The starting design is a 90-residue helical minibinder that lays its first and fourth helices against an ArsR family transcriptional regulator from a Thermoprotei archaeon.

Target sequence: MVKIVQLCMIITELLEKRHGIMREEEIISYLKNIYGNISLSEFKRALITLELRGIIYVEWFKKGSKIIRLRRAK

Starting binder sequence: SEDENRVLDAILRLGRLIRLISSGESSAEEVAASIRRMAEDLRKMGSEMPDNFGEQLEQAAEMVEAGELEAARAQVRSAYDYLGRIAEQQ

Predicted starting complex, target first:
């Protein structure tokens, strides 16, 4: 079981390494490589937590694809 | 679970609506329609969703149509913050 705080830290670190923007599918693939399996619900909770705290925001496209972007102050 | 997953998706969509209201990229009619689709989706979630959020979003759509964008955004933001905090605690 992976804690939400740990997921938030890893997602943020990964985004920083990837110029602050990644497709949702890319993040999920990375996390599966580390943990073997992940709960989609826990992943979504991590995204909500990061967005609520102003660290990222989620952009949506047609067909439900998502892009995750680090939010920069100012 | 499927129900939990649906709620989490709804929360993410509320975050998007907040940005859509502020963006100026869509007409008031398009933004109001998006909010009303969300209101309908929240009503369908039943007991997993506070009963009044469908009405709260319908009011926000009316505010957008009336040009009251800050009030509409605050109304959507209130639902987003409430649900987001609950999801964070789990």
């Amino acid at each position: 079981m992976v804690k939400i705080v740990q997921l938030c830290m890893i997602i943020t670190e990964l985004l920083e390494k990837r110029h602050g923007i990644m497709r949702e599918e890319e993040i999920i693939s990375y996390l599966k490589n580390i943990y073997g399996n992940i709960s989609l619900s826990e992943f979504k909770r991590a995204l909500i937590t990061l967005e609520l705290r102003g660290i990222i925001y989620v952009e949506w496209f047609k067909k439900g694809s998502k892009i995750i972007r680090l939010r920069r102050a100012k | 679970s499927e129900d939990e997953n649906r709620v989490l998706d709804a929360i993410l969509r509320l975050g998007r609506l907040i940005r859509l209201i502020s963006s100026g990229e869509s007409s008031a009619e398009e933004v109001a329609a998006s909010i009303r689709r969300m209101a309908e989706d929240l009503r369908k979630m039943g007991s997993e969703m506070p009963d009044n959020f469908g009405e709260q979003l319908e009011q926000a759509a009316e505010m957008v149509e009336a040009g009251e964008l800050e009030a509409a955004r605050a109304q959507v933001r209130s639902a987003y913050d409430y649900l987001g905090r609950i999801a964070e605690q789990q």

Binder residues L8, I11 and L12 gather around target I48, while E4, D9 and R19 form salt bridges with target R45, K44 and E51, respectively. From the fourth helix, Y80 reaches target E51 and L52. All structures and effects on binding described here are computed predictions, not measurements.

The first candidate, D9E, lengthens a first-helix aspartate that lies against target K44 and pairs with its charge. It is predicted to bind far more weakly, and no reliable placement on the target emerges. Since the charge is unchanged, side-chain length probably matters here.

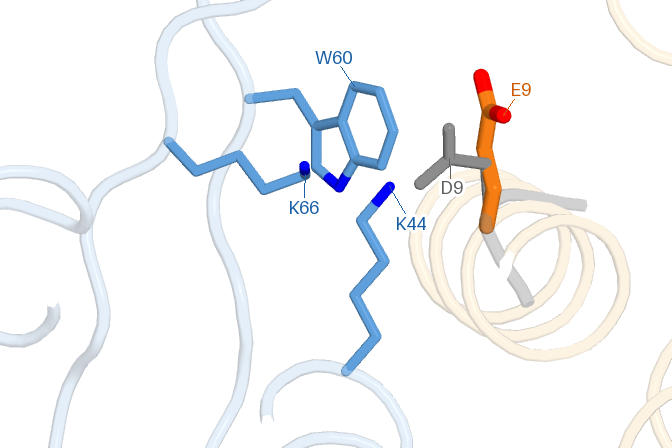
D9E is overlaid on the earlier pose near target K44, W60 and K66, with the old side chain gray, the new one orange and target residues blue. These views use one predicted model apiece and draw its polar contacts as dashes; the discussion ignores those that don't recur across predictions.

G84L+E88N alters the fourth helix, where G84 grazes target I48 and L52, and E88 meets target T49 and forms a salt bridge with R53. The modelled interaction gets stronger, and both changes are carried forward. L84 only brushes the same hydrophobic pair, N88 lightly touches target R45, and binder L12 gains target L47, although Y80 loses its hydrogen bond to target E51. Leucine may steady the helix better than glycine, but neither change can be credited alone.

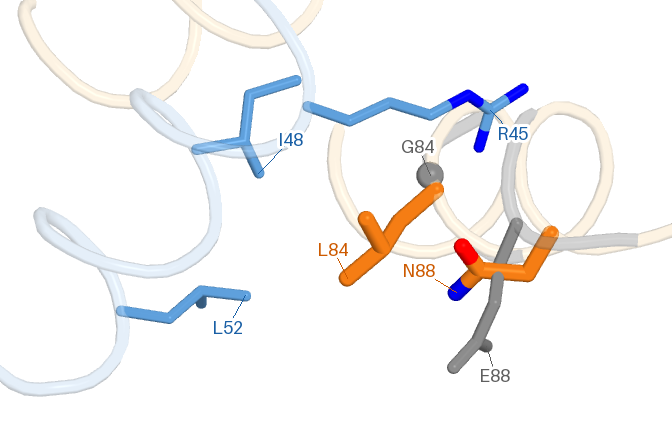
G84L+E88N is shown with target R45, I48 and L52, the old binder superposed on the new pose.

Near the binder's amino terminus, S1T+N5D replaces a serine that skims target S41 and an asparagine that hydrogen-bonds to it. This candidate underperforms badly in silico and cannot be docked with confidence. Losing the amide's hydrogen-bond donor may be responsible, though a contribution from T1 cannot be excluded.

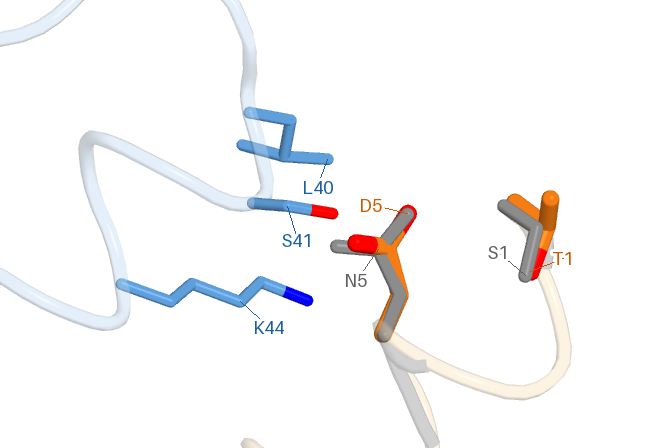
S1T+N5D is overlaid on the earlier pose beside target L40, S41 and K44.

In L8W+N88Q, the original leucine nestles among target S41, K44, R45 and I48, while the asparagine just reaches R45. The pair is predicted to weaken binding greatly, leaving no well-defined complex. An indole is plausibly too bulky for the leucine's enclosed site, but its effect is not separated from that of Q88.

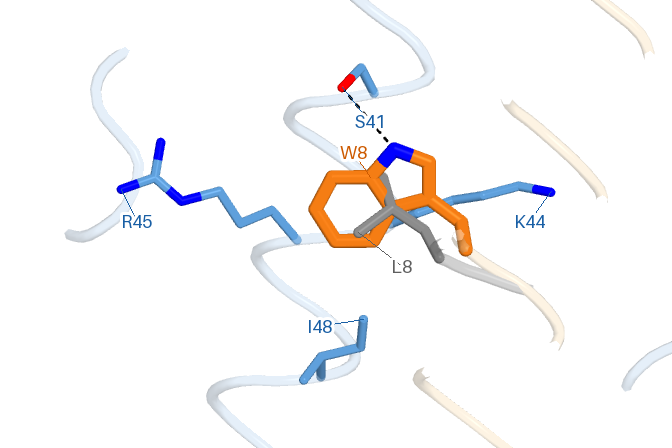
L8W appears among target S41, K44, R45 and I48.

R16M+R19D removes two first-helix arginines. R16 contacts target E59 and W60, while R19 pairs with target E51 and E59, rests on Y57 and hydrogen-bonds to the V58 backbone. The modelled interaction gets weaker. The binder adopts a different pose, with M16 against target H19 and I21, and D19 forming a salt bridge with target R72. Reversing a charge beside two target glutamates may disfavor the original site.

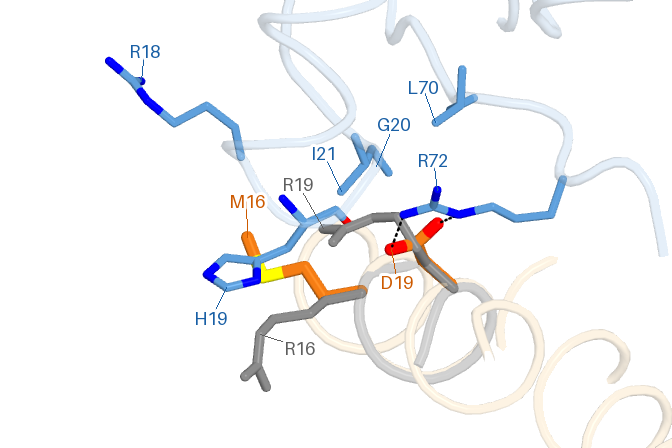
R16M+R19D is shown near target H19, G20, I21 and R72, the old binder superposed on the new pose.

L84V shortens the binder leucine at the edge of target I48 and L52. This candidate is predicted to bind more weakly than the best design so far. Valine keeps only a glancing contact with L52, and its shorter reach and lower helix propensity could both contribute.

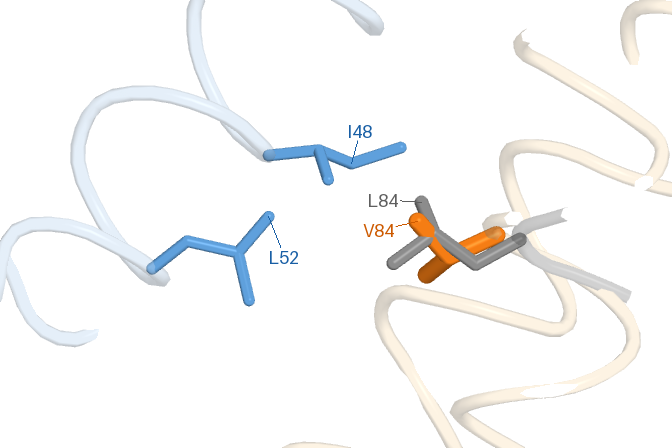
L84V is drawn beside target I48 and L52.

The next change, L12I, moves the branch point of a side chain that sits against target L47, I48 and V58. Predicted binding weakens sharply, and the binder's position becomes uncertain. Because the two residues share size and hydrophobicity, this patch seems to select for leucine's shape.

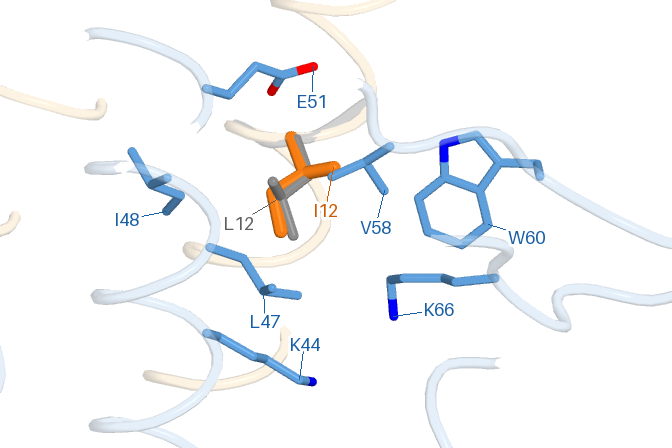
L12I is overlaid on the earlier pose near target L47, I48, V58 and W60.

D9G+L12H replaces the same leucine along with the aspartate that bridges to target K44 and K66. It underperforms by a wide margin in silico, with no dependable bound arrangement. Glycine cannot pair with the lysines and histidine brings polarity to a hydrophobic patch, so either could account for the loss.

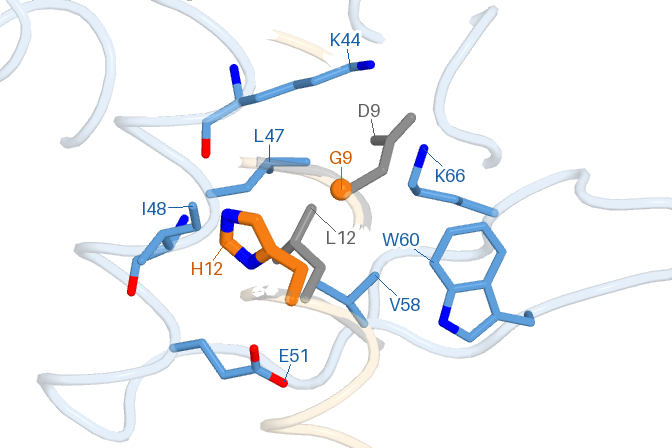
D9G+L12H is set on the earlier pose with target K44, L47, I48 and K66.

With L84T, a small polar residue takes over the leucine's marginal position by target I48 and L52. The modelled interaction gets much weaker, and no clear binding mode remains. Glycine here supported a complex in the starting design, so lost bulk is an incomplete explanation. Threonine's hydroxyl and β-branching may suit this helical site poorly.

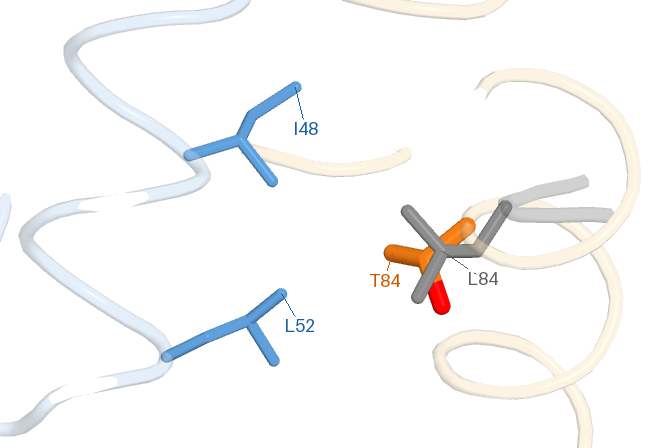
L84T is shown next to target I48 and L52.

A87V enlarges a fourth-helix residue whose backbone hydrogen-bonds to target R45. Predicted binding is essentially unchanged, and the change is not kept. The backbone bond persists, as expected of a contact that needs no particular side chain. Binder N88 gains a hydrogen bond to R45, while E4 loses its contact with target S41.

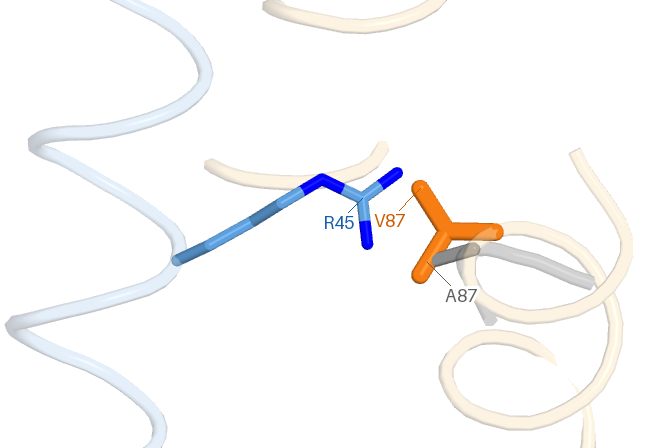
A87V appears alongside target R45.

Y82E puts an acid in place of a fourth-helix tyrosine that has no consistent contact with the target. The candidate outperforms the best design so far in silico and replaces it. E82 also makes no lasting contact, although binder N88 gains a hydrogen bond to target R45. That bond also appeared with A87V without benefit, so the contacts do not explain the gain.

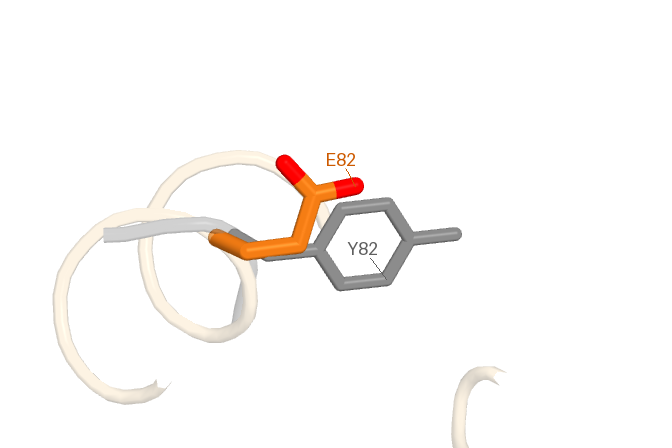
Y82E is shown with no target residue near enough to draw.

R16A trims an arginine that now leans on target W60. The resulting binder is predicted to bind more tightly, and the change is retained. A16 only grazes target E51, V58, E59 and W60, while binder L12 gains contact with target K66 and D9 comes near the like-charged target E24. A small, helix-favoring residue may let the first helix settle better against the target's strands.

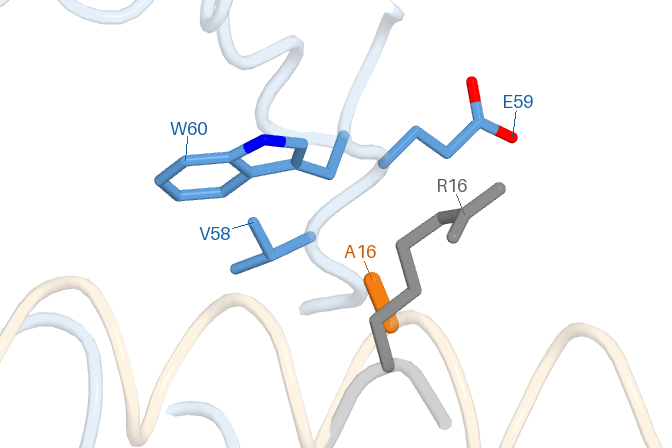
R16A is drawn with target V58, E59 and W60.

E4N+I11A changes a glutamate that touches target S41 and pairs with R45, together with an isoleucine resting on target I48. The combination is predicted to weaken binding severely, and no trustworthy pose is found. Giving up a salt bridge and hydrophobic cover at once is the likely cause, with the share of each unknown.

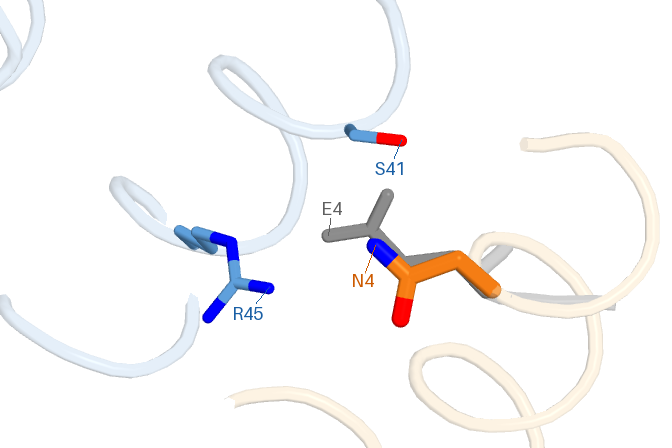
E4N appears beside target S41 and R45.

I11Y exchanges that same isoleucine, a neighbor of target I48, for an aromatic residue. In silico it underperforms heavily, and the binder has no settled location. The space beside I48 probably cannot accommodate a long ring with a polar tip.

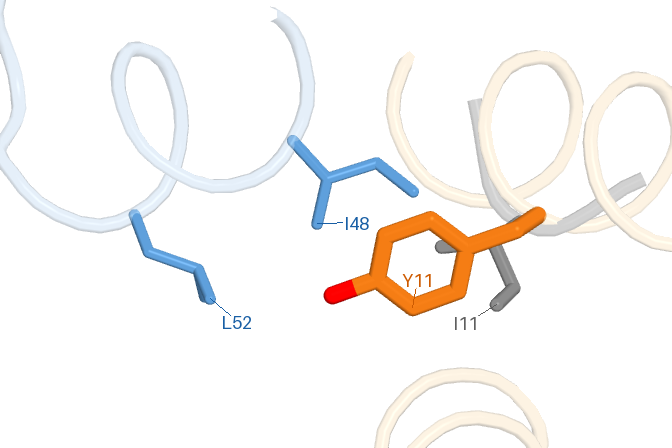
I11Y is overlaid on the earlier pose by target I48 and L52.

On the fourth helix, Y80T replaces the tyrosine that hydrogen-bonds to target E51 and lies against L52. The modelled interaction becomes far weaker, without a credible bound geometry. Threonine also has a hydroxyl, but is presumably too short to reach the glutamate or cover the leucine.

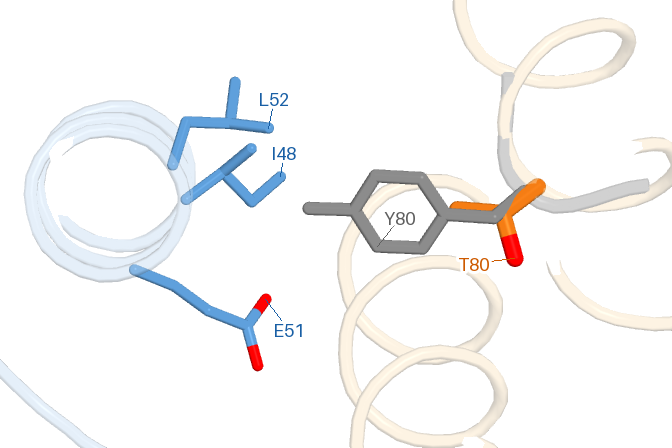
Y80T is set on the earlier pose near target I48, E51 and L52.

L12E introduces a carboxylate where the binder leucine meets target L47, I48 and K66. This candidate is predicted to bind much more weakly and cannot be placed reliably. The cost of burying a charge likely outweighs any attraction to K66, consistent with a site that needs both leucine's shape and its nonpolar character.

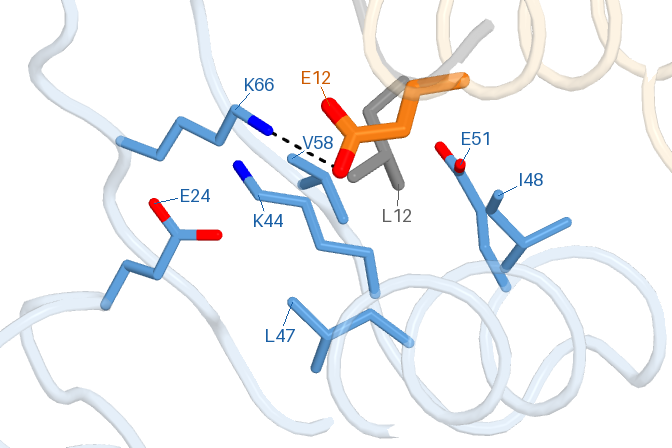
L12E is shown among target E24, K44, L47, I48 and K66.

G15D adds an acidic side chain to a first-helix glycine in faint contact with target E51. Predicted binding weakens markedly, and the complex is left ill-defined. Crowding and repulsion from E51 are both plausible causes.

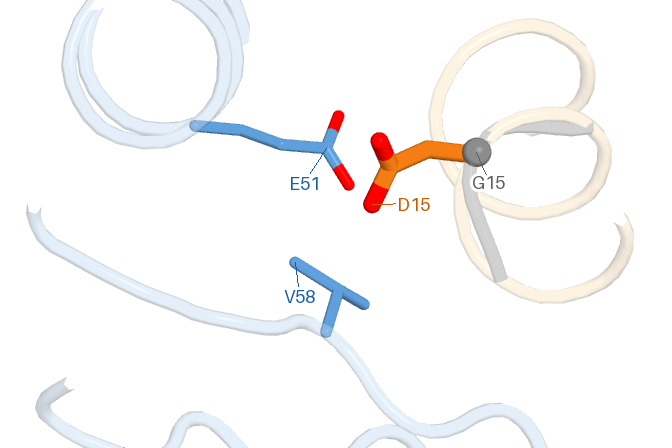
G15D is overlaid on the earlier pose beside target E51 and V58.

The best design overall carries R16A+Y82E+G84L+E88N. It is predicted to bind far more tightly than the starting design, and its interface is modelled with confidence.

Final binder sequence: SEDENRVLDAILRLGALIRLISSGESSAEEVAASIRRMAEDLRKMGSEMPDNFGEQLEQAAEMVEAGELEAARAQVRSAYDELLRIANQQ

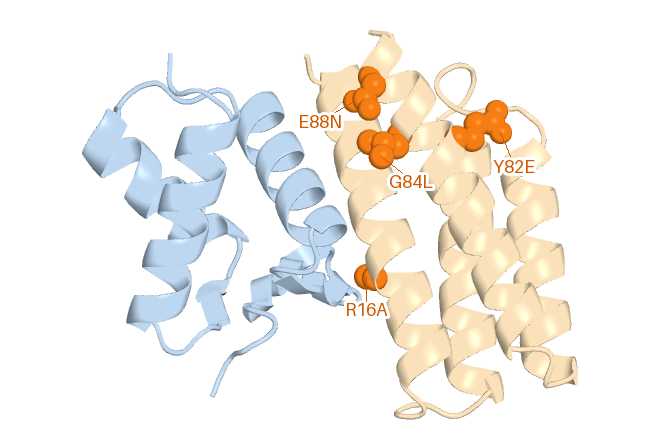
The final complex is shown with the target pale blue, the binder pale orange and side chains that differ from the start as orange spheres.

For this target, the predictions favor aliphatic side chains fitted closely around its I48: binder L8, I11 and L12. Acids flank that core, with binder E4 meeting target R45 and the short D9 meeting K44 and K66, while binder R19 pairs with target E59. On the fourth helix, Y80 spans target E51 and L52, L84 adds contact with L52, and N88 and the A87 backbone hydrogen-bond to target R45. Small residues are favored at binder positions 15 and 16, and glutamate at 82 helps for reasons the contacts leave open.

The predictions argue against lengthening the binder's D9, placing tyrosine at 11, reshaping or charging L12, adding an acid at 15, shortening Y80 or using β-branched residues at 84. The case for preserving E4, L8 and R19 is less direct, since each is changed only in combination. Even conservative changes can be costly in these models, so side-chain shape deserves as much attention as charge and hydrophobicity.